# Recognition of an acyl carrier protein by an antibody Fv

The target is an acyl carrier protein from Streptosporangiaceae: MTELEELIGDVISAVGGLSPPVDAVFFESGVTSVMLPALHEKIRRRTGRDFPLTAFFAHPTIRSLAAYLDGPLAAPEPLNDRPQGLAAARRNLRAQLMQRKG

The starting antibody Fv is: VH: DVQLQQSGAELVRPGASVKLSCKASGYSSTLLVMHWVKQTPVHGLEWIGAIQLNNGNTAYSQKFKGKATKTADKSSSTAYMELRSLTSEDSAVYYCTIPVYDESSGDYWGQGTLVTVSS VL: DIVMTQSPKSMSMSVGERVTLSCKASENIGNRISWYQQKPEQSPKLLIYGDLPRLTGVPDRFTGSGSATDFTLTLSSVQAEDLADYYCGQYTRNRWTFGAGTKLELK

Folding the sequences together gives this model.
């Protein structure tokens, strides 16, 4: 487990009392959408790394989110943490997970 | 007790280069992102760029690409910034900073390094 | 880059007056505004970041408001020690930009 993976896990534990495995999908492990603003704020503050709220859906495990945050400080993505953008990101993840089971 | 200690003032000639340093102490994480900020009376605060100390990944403001080069020594928690091809426009105070925003600590700034480029 | 436009450039006030400083972003930054205070011969100091609770050591007379593109910093009753330069800033997509600053002076 990397230092960044441990940090993300510690934040999830602090906000929601959860200890998901690093490869478990957040939203299949008890993380809810009401938790996301607090998770987002604490992870950004403790890592000094900015990311859109939609990253929780695009990189939906501790391991994948950590890999994303540890990547290059590269070209910016459009900021899309409004409710409509988050809803679209959630729908895309649910579709991917249903295909995985299907 | 996080402290950022910057190197001392520099008096340099046009065309030269200067390498500034910023050492973080009292911070136990290897996940530091060190930022550099230039300050002049004319332009106020200007972000130069950032470096992730754990992996050396950088970002630069477009204005400072080619002017500034950032490096880091992870083992000593020290960030470096080299300014090249100096002109009078580079005379400024240069800050390093770590933007850590928990409720109890706010952010951390070095004391600033004055660079004076004299003809 | 996101341009941060601060106004006014300077302001002269008496102790006890209410002060409102403005900052406008060139595109929507959500609530990711930062406000800094810088006194003469000192480094900048973060006063307010986004919607976070008041940072330790920041007097309760400082409040921030606004969202999307229009933001304000309000001092409810200016004190002598509040005379400083004030900067807004934002950090999104790994790019940090600042307003040009507002100088707060005594009359």
């Amino acid at each position: 487990m990397t230092e960044l993976e441990e940090l993300i896990g510690d934040v999830i534990s602090a906000v929601g009392g959860l200890s998901p495995p690093v490869d478990a999908v957040f939203f299949e492990s008890g993380v809810t959408s009401v938790m996301l603003p607090a998770l987002h704020e604490k992870i950004r503050r403790r890592t000094g790394r900015d990311f859109p709220l939609t990253a929780f859906f695009a990189h939906p495990t501790i391991r994948s989110l950590a890999a994303y945050l540890d990547g290059p400080l590269a070209a910016p993505e459009p900021l899309n943490d409004r409710p409509q953008g988050l809803a679209a990101a959630r729908r895309n993840l649910r579709a991917q997970l249903m295909q995985r089971k299907g | 007790d996080v402290q950022l200690q910057q190197s001392g003032a520099e008096l340099v000639r046009p065309g030269a280069s200067v390498k500034l340093s910023c050492k973080a102490s009292g911070y136990s994480s290897t996940l530091l992102v060190m930022h550099w900020v230039k300050q002049t009376p004319v332009h106020g605060l200007e972000w130069i760029g950032a470096i992730q100390l754990n992996n050396g990944n950088t970002a630069y403001s477009q204005k400072f690409k080619g002017k500034a080069t950032k490096t880091a020594d992870k083992s000593s928690s020290t960030a470096y910034m080299e300014l090249r091809s100096l002109t009078s426009e580079d005379s400024a105070v240069y800050y390093c900073t770590i933007p850590v925003y928990d409720e109890s600590s706010g952010d951390y700034w070095g004391q600033g390094t004055l660079v004076t480029v004299s003809s | 880059d996101i341009v941060m436009t601060q106004s006014p450039k300077s302001m002269s006030m008496s102790v006890g007056e209410r002060v409102t400083l403005s900052c406008k972003a060139s595109e929507n930054i959500g609530n990711r505004i930062s406000w800094y205070q810088q006194k003469p011969e000192q480094s900048p100091k973060l006063l307010i970041y986004g919607d976070l609770p008041r940072l330790t050591g920041v007097p309760d007379r400082f409040t921030g408001s606004g969202s999307a593109t229009d933001f304000t910093l309000t001092l409810s009753s200016v004190q002598a020690e509040d005379l400083a330069d004030y900067y807004c800033g934002q950090y999104t997509r790994n790019r940090w930009t600042f307003g040009a600053g507002t100088k707060l002076e005594l009359k």

The site comprises target Glu3 and Leu4 in the first helix, an arginine-rich helix end and loop from Arg44 to Asp50, and a largely loop segment from Leu69 to Arg82. Numbering runs sequentially along each chain. All structures and binding effects are computed judgments from a predicted interface, not measurements.

## Light-chain Ser28 and Lys94

The starting Fv is the current lead. Its light chain receives serine in place of Asn28, which grazes target Leu79 and Arg82, and lysine in place of Asn94, which rests against target Leu73.

With both in the sequence, predicted affinity is lower. No reliable pose emerges, so contacts cannot explain the loss.

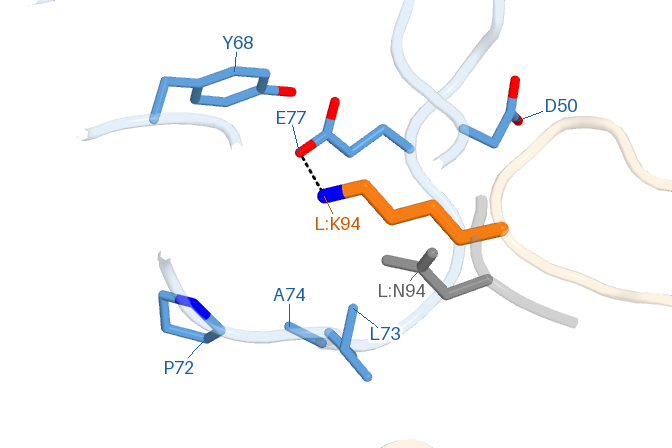
Light-chain lysine (orange) in place of Asn94 (gray), with target residues including Asp50 and Leu73 (blue). The close-ups each come from a single predicted structure, whose polar contacts are dashed; some don't hold up in repeat predictions, and the text doesn't count them.

## Heavy-chain Asn29

This design has asparagine in place of heavy-chain Ser29, a hydrogen-bond partner of target Glu3.

In the modelled complex, it binds about as favorably as the current lead, which is retained. Asparagine only brushes Glu3, suggesting that this hydrogen bond is dispensable.

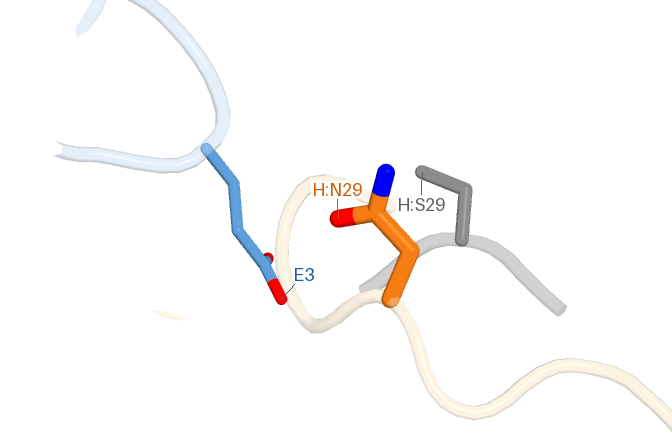
Asparagine in place of heavy-chain Ser29, with target Glu3.

## Heavy-chain Gly29 and light-chain Met52

Glycine stands in place of heavy-chain Ser29, which bonds to target Glu3, and methionine in place of light-chain Leu52, which lies against target Glu41 and Arg45.

The predicted effect is neutral, and neither is kept. Glycine hardly reaches Glu3, while methionine meets target Glu41 and Lys42. Both positions appear tolerant.

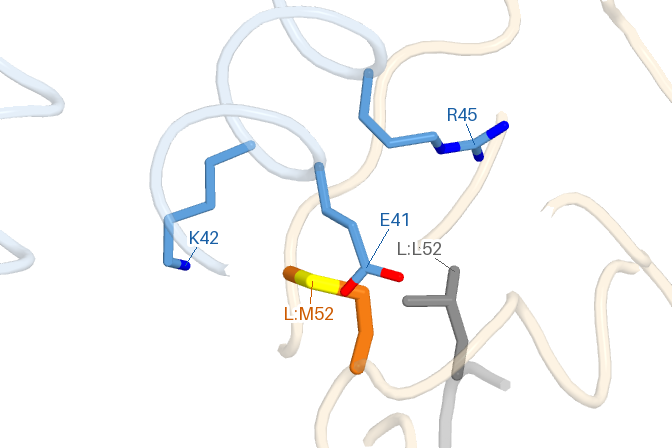
Methionine in place of light-chain Leu52, with target Glu41, Lys42 and Arg45.

## Heavy-chain Ile100 and Ser102, light-chain Ser92 and Lys94

The heavy chain takes isoleucine in place of Val100 and serine in place of Asp102, both skimming target Arg45. The light chain takes serine in place of Thr92, near target Asp50 and Leu79, and lysine in place of Asn94, against target Leu73.

Of the two designs, the current lead is by far the better predicted binder. Again no dependable pose emerges, casting suspicion on the shared lysine.

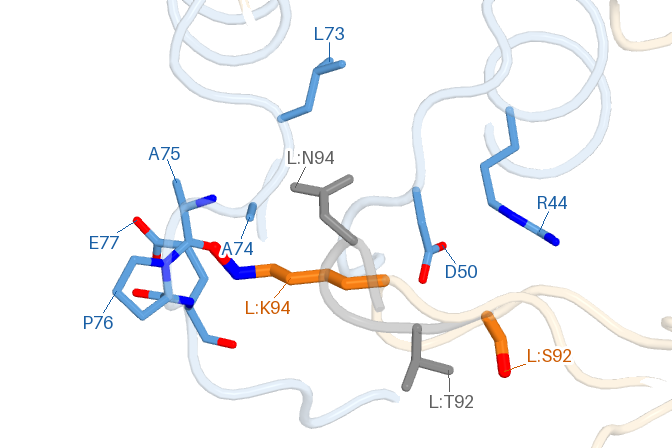
Light-chain lysine in place of Asn94 and serine in place of Thr92, with target Asp50, Leu73 and Glu77.

## Light-chain Val92 and Leu96

The light chain carries valine in place of Thr92, which grazes target Asp50 and Leu79, and leucine in place of Trp96, which has no lasting target contact.

The pair makes the modelled Fv stickier toward the target, and this design becomes the current lead. Valine settles against target Leu79, and heavy-chain Val33 gains target Leu73. Exchanging a hydroxyl for a methyl plausibly suits a leucine neighbor, though the smaller residue at 96 may contribute indirectly.

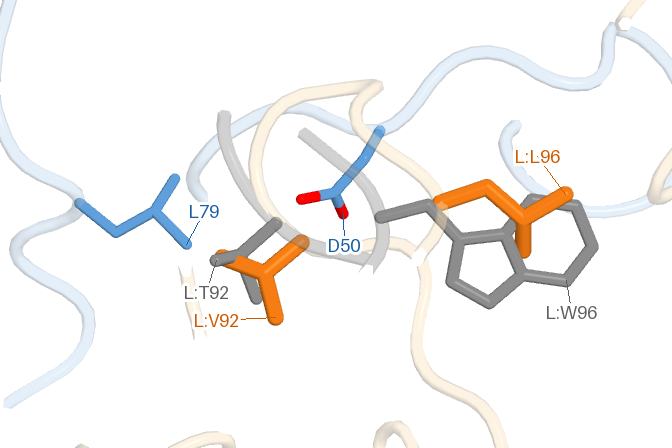
Light-chain valine in place of Thr92 and leucine in place of Trp96, with target Asp50 and Leu79.

## Heavy-chain Lys100 and Phe101

The heavy chain has lysine in place of Val100 and phenylalanine in place of Tyr101. Both originals lean on target Arg45, and the tyrosine adds a backbone hydrogen bond.

With these replacements, expected affinity is essentially unchanged, and they are set aside. Both new residues merely skim Arg45, so close contact there may matter little.

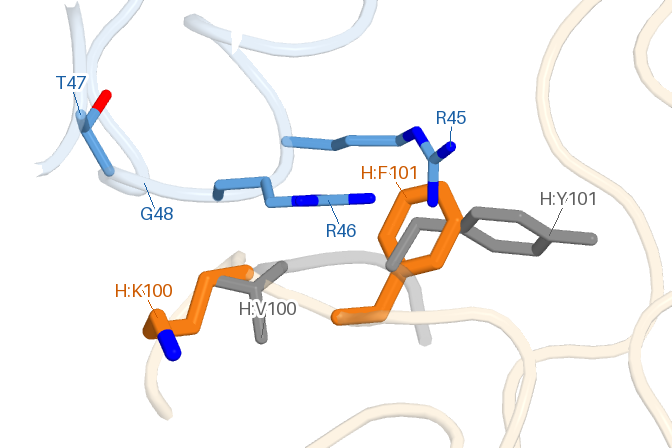
Heavy-chain lysine in place of Val100 and phenylalanine in place of Tyr101, with target Arg45 and Arg46.

## Heavy-chain Glu32 and light-chain Tyr31

Glutamate appears in place of heavy-chain Leu32, which brushes target Arg46 and Thr47, and tyrosine in place of light-chain Asn31, which lacks a steady partner.

This design is predicted to bind less favorably than the current lead. Glutamate forms a salt bridge with target Arg46, while tyrosine stays unengaged. The pose shifts, however, and lost heavy-chain hydrogen bonds to target Arg49 and Asp70 may outweigh the new charge pair.

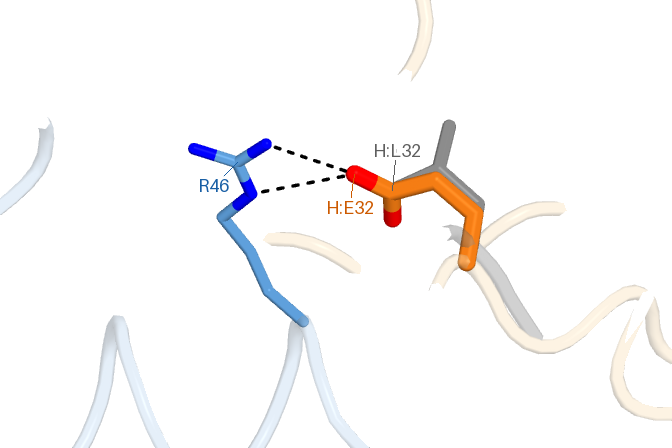
Glutamate in place of heavy-chain Leu32, with target Arg46 and the old binder overlaid on the new pose.

## Heavy-chain Ile58 and Val59, light-chain Gln91 and Gln94

Beside target Leu73, the heavy chain takes isoleucine in place of Thr58 and valine in place of Ala59. The light chain takes glutamine in place of both Tyr91, hydrogen-bonded to target backbone at Gly48, and Asn94, bonded likewise at Asp50 and Leu73.

The computed effect is detrimental. Heavy-chain contacts at the replaced positions persist, but neither glutamine keeps the backbone bonds. At 94, the longer amide may overshoot its partners.

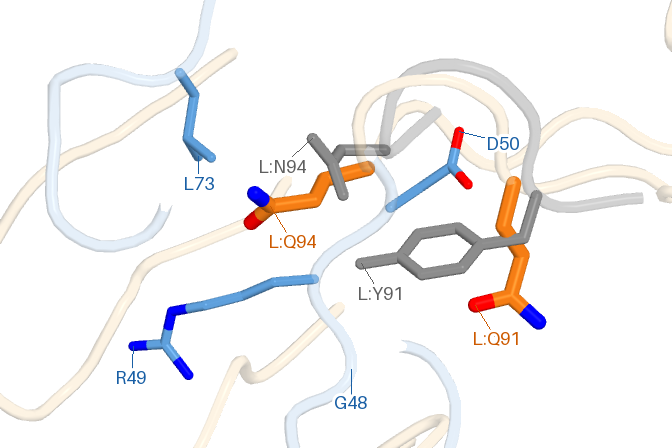
Glutamine in place of light-chain Asn94 and Tyr91, with target Gly48, Arg49, Asp50 and Leu73.

## Heavy-chain Asn102

The sole replacement is asparagine in place of heavy-chain Asp102, which makes no consistent target contact.

This design is the better predicted binder of the two and becomes the current lead. Asparagine also finds no partner, and light-chain Asn94 loses its bond to target Leu73. Removing the charge may help indirectly, but the contacts do not explain the gain.

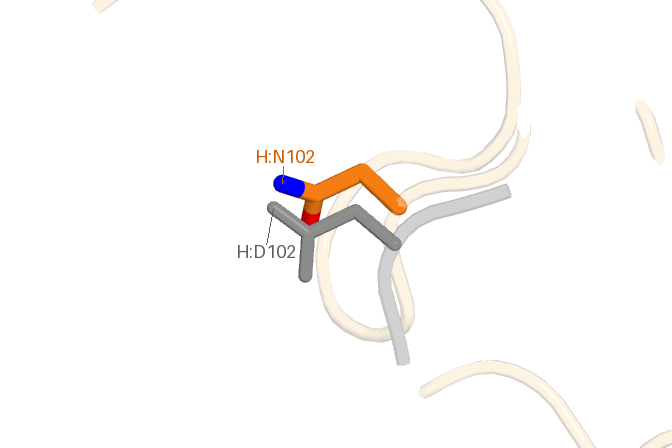
Asparagine in place of heavy-chain Asp102, with no target residue near enough to draw.

## Heavy-chain Val51, Ile57 and Ser103, light-chain Tyr93

The heavy chain has valine in place of Ile51, isoleucine in place of Asn57 and serine in place of Glu103. Only Asn57 engages closely, bonding to target Asp70's backbone. Tyrosine stands in place of light-chain Arg93, which bonds to target Asp50 and Glu77.

Together they leave the Fv less sticky in the prediction. Tyrosine spreads across target Phe51, Pro52 and their neighbors, yet the backbone bonds to Asp70 and Glu77 from the replaced residues vanish. Broader packing apparently fails to compensate.

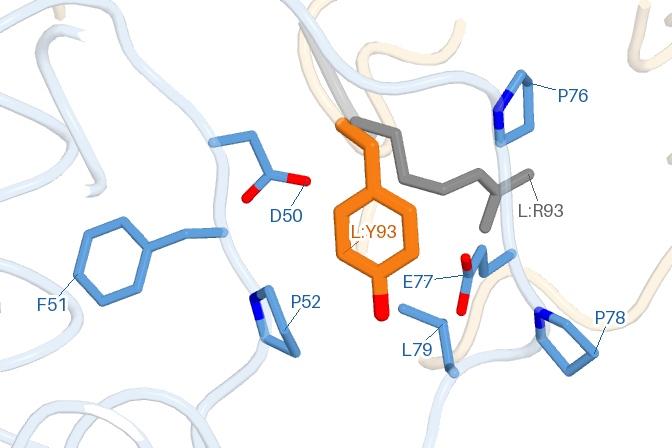
Tyrosine in place of light-chain Arg93, with target Asp50 to Pro52 and Pro76 to Leu79.

## Heavy-chain Ser27, Ile31, Ser100 and Phe101

The heavy chain takes serine in place of Tyr27, bonded to target Arg46's backbone, and isoleucine in place of Leu31, which contacts target Glu3, Leu4, Leu7 and Arg49. It also takes serine in place of Val100 and phenylalanine in place of Tyr101, both against target Arg45.

Once these are present, predicted affinity is higher, and all four enter the current lead. Isoleucine fits against target Glu3, Leu4 and Thr47. Heavy-chain Ser100 retains Arg45, while the other two disengage. The branched isoleucine may fit better, but its share is not isolated.

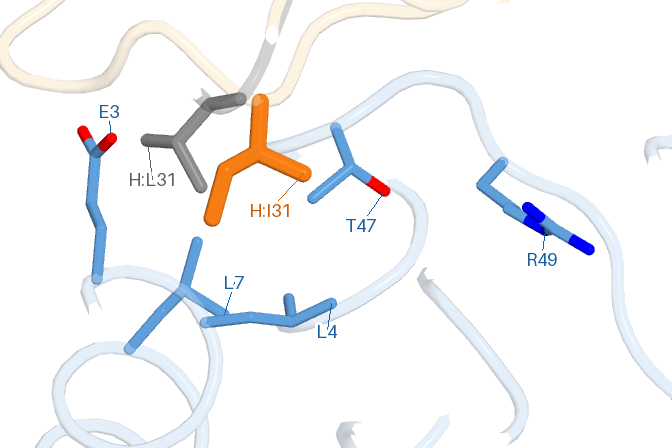
Isoleucine in place of heavy-chain Leu31, with target Glu3, Leu4, Leu7, Thr47 and Arg49.

## Heavy-chain Trp98, light-chain Val29, Ser30 and Leu91

Tryptophan stands in place of heavy-chain Ile98, which grazes target Thr47 and Gly48. The light chain has valine in place of Ile29 and serine in place of Gly30, both near target Leu79, and leucine in place of Tyr91, which engages target Gly48 and Asp50.

In the modelled complex, this design binds far less favorably than the current lead. Tryptophan bonds to Thr47's backbone, but leucine loses the Gly48 bond and heavy-chain Thr30 loses its backbone bond to target Glu3. The bulky indole may disturb the neighboring loop.

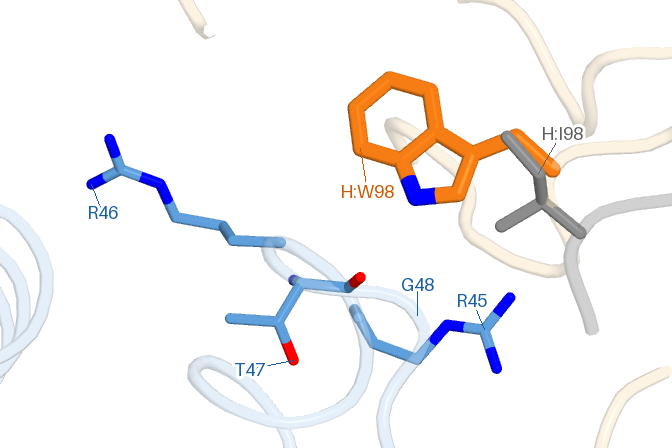
Tryptophan in place of heavy-chain Ile98, with target Arg45 to Gly48.

## Heavy-chain Tyr32, Tyr55 and Ile58, light-chain His93

The heavy chain carries tyrosine in place of both Leu32, near target Arg46, and Asn55, hydrogen-bonded to target Asp70, plus isoleucine in place of Thr58, near target Leu73. Histidine stands in place of light-chain Arg93, a partner of target Asp50 and Glu77.

The predicted effect is strongly detrimental. The pose shifts, heavy-chain Tyr55 forfeits the Asp70 bonds, and histidine meets only target Pro76. Heavy-chain Tyr32 presses on target Leu7 and Arg46, perhaps displacing the Fv.

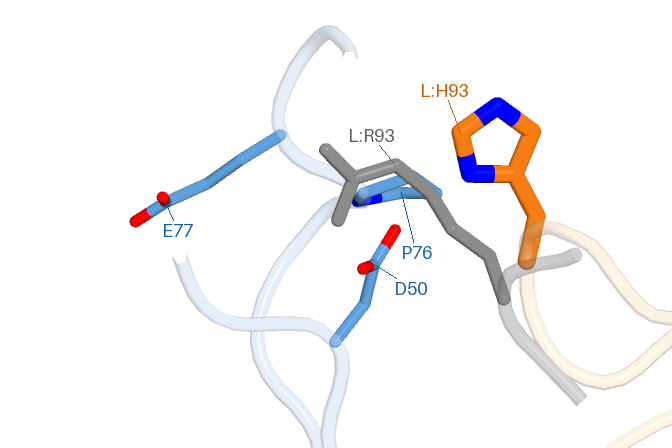
Histidine in place of light-chain Arg93, with target Asp50, Pro76 and Glu77 and the old binder overlaid on the new pose.

## Light-chain Asn91 and Met92

The light chain has asparagine in place of Tyr91, which engages target Gly48 and Asp50, and methionine in place of Val92, now only skimming target Asp50 and Leu79.

Neither design is clearly the better predicted binder, so the current lead stays. Both new residues just brush Asp50, and heavy-chain Phe101 gains target Arg44. The tyrosine's hydrogen bond therefore seems unlikely to explain the earlier losses alone.

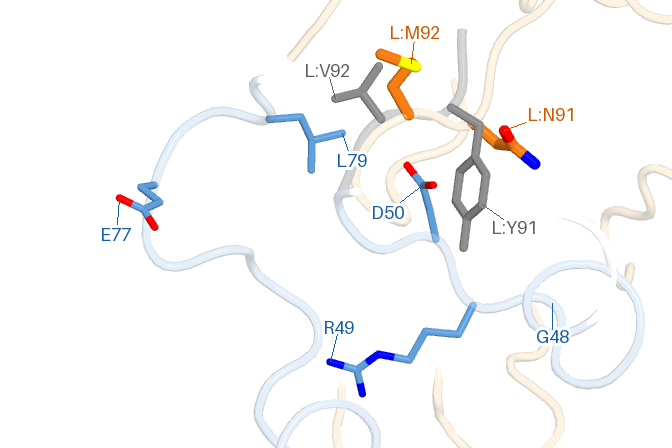
Light-chain asparagine in place of Tyr91 and methionine in place of Val92, with target Gly48, Asp50 and Leu79.

## Heavy-chain Leu31, light-chain Lys32, Phe92 and Tyr94

Leucine returns in place of heavy-chain Ile31, which contacts target Glu3, Leu4 and Thr47. The light chain takes lysine in place of Arg32, salt-bridged to target Asp50 and Asp81, phenylalanine in place of the loosely engaged Val92, and tyrosine in place of Asn94, bonded to Asp50's backbone.

These render the modelled Fv less sticky. Leucine gives up Thr47, lysine bridges only Asp50, and tyrosine bonds to target Leu69 instead. Arginine's broad guanidinium may be better at spanning both aspartates.

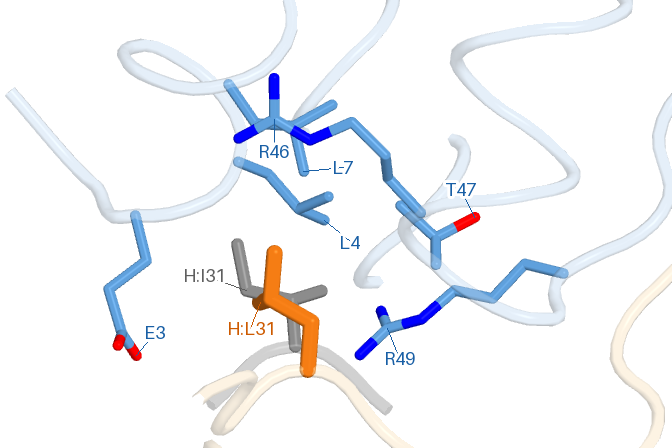
Leucine in place of heavy-chain Ile31, with target Glu3, Leu4, Leu7, Thr47 and Arg49.

## Heavy-chain Ala30, Ser31 and Ser50, light-chain Gly28

The heavy chain has alanine in place of Thr30, hydrogen-bonded to target Glu3, and serine in place of both Ile31, against target Glu3, Leu4 and Thr47, and Ala50, near target Leu73. Glycine stands in place of light-chain Asn28, near target Leu79.

With these installed, expected affinity is far lower. Alanine loses the Glu3 bonds, and heavy-chain Ser31 offers only a backbone bond to target Arg49. The smaller side chains probably release the target's first helix.

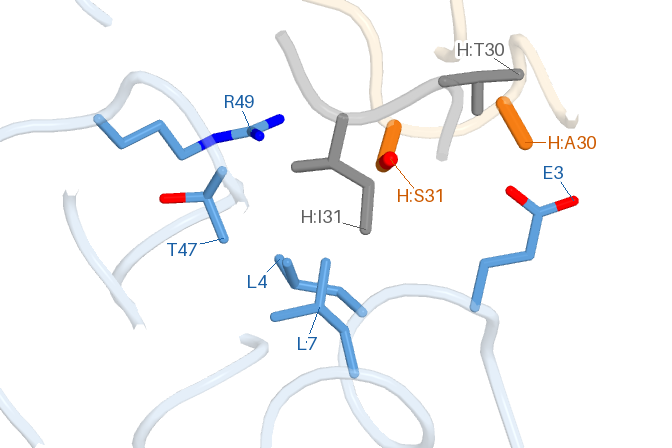
Heavy-chain serine in place of Ile31 and alanine in place of Thr30, with target Glu3, Leu4 and Thr47.

## Heavy-chain Lys51 and Gly57

The heavy chain takes lysine in place of Ile51, which grazes target Leu73, and glycine in place of Asn57, bonded to target backbone at Asp70 and Gly71.

In the modelled complex, binding is far less favorable. Those bonds disappear, as do bonds from heavy-chain Gln52 and Asn55. Either a flexible glycine or a charge at a normally buried position could unsettle this loop.

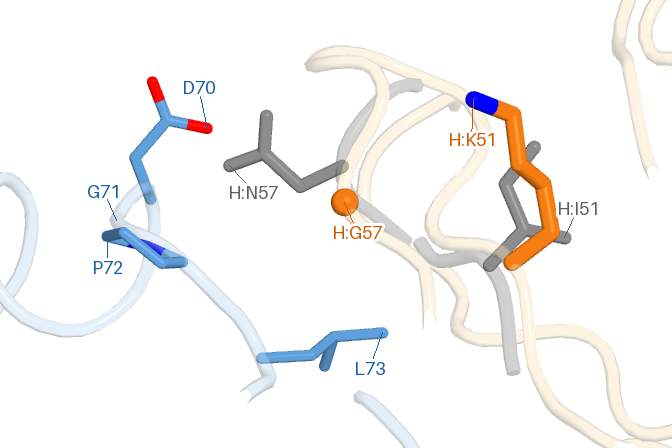
Heavy-chain glycine in place of Asn57 and lysine in place of Ile51, with target Asp70 to Leu73.

## Heavy-chain His30 and Gln31

The heavy chain carries histidine in place of Thr30, bonded to target Glu3, and glutamine in place of Ile31, against target Glu3, Leu4 and Thr47.

The computed effect is severely detrimental. Histidine touches Glu3 without hydrogen bonding, while glutamine bonds to target Glu3 and Arg49 but leaves Thr47. The new bonds may not repay the loss of threonine's and the burial of an amide beside leucines.

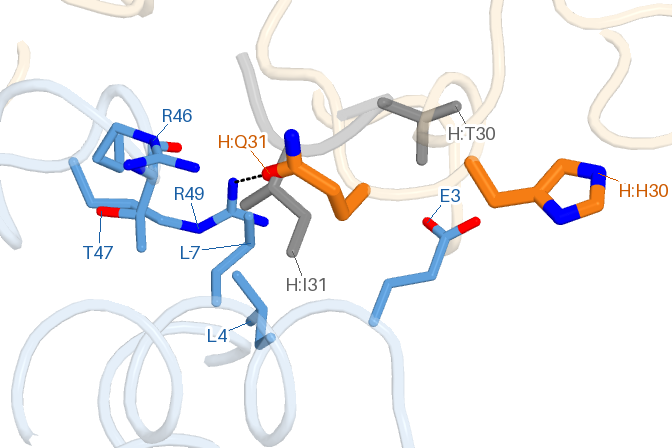
Heavy-chain glutamine in place of Ile31 and histidine in place of Thr30, with target Glu3, Leu4, Thr47 and Arg49.

## What the target wants from a binder

The best design combines light-chain Val92 and Leu96 with heavy-chain Ser27, Ile31, Ser100, Phe101 and Asn102. Its interface is confidently modelled, and it is predicted to bind far better than the start.

Its sequence is: VH: DVQLQQSGAELVRPGASVKLSCKASGSSSTILVMHWVKQTPVHGLEWIGAIQLNNGNTAYSQKFKGKATKTADKSSSTAYMELRSLTSEDSAVYYCTIPSFNESSGDYWGQGTLVTVSS VL: DIVMTQSPKSMSMSVGERVTLSCKASENIGNRISWYQQKPEQSPKLLIYGDLPRLTGVPDRFTGSGSATDFTLTLSSVQAEDLADYYCGQYVRNRLTFGAGTKLELK

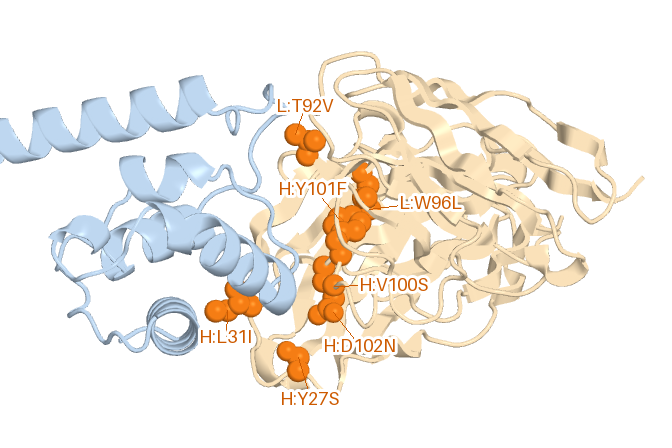
The final complex, with the target pale blue, the binder pale orange and side chains that differ from the start as orange spheres.

Because most replacements come in groups, individual preferences are inferences. In the heavy chain, the predictions favor Thr30 hydrogen-bonding to target Glu3 and a branched hydrophobic residue at 31 against target Leu4 and Thr47. Heavy-chain Val33 sits between the target's loops, while the amides of Gln52, Asn54, Asn55 and Asn57 bond around target Asp70.

In the light chain, they favor Arg32 between target Asp50 and Asp81, Arg93 along target Glu77, and compact Asn94 beside target Asp50 and Leu73. Aliphatic residues at light-chain 92 and 96 are favored as a pair, as is neutral asparagine over aspartate at heavy-chain 102.

The predictions disfavor designs with longer side chains at light-chain 94, polar ones at heavy-chain 31, charge or bulk at heavy-chain 32, or loss of the asparagines facing target Asp70. A new salt bridge or broader packing seldom appears to repay disruption of the existing hydrogen bonds.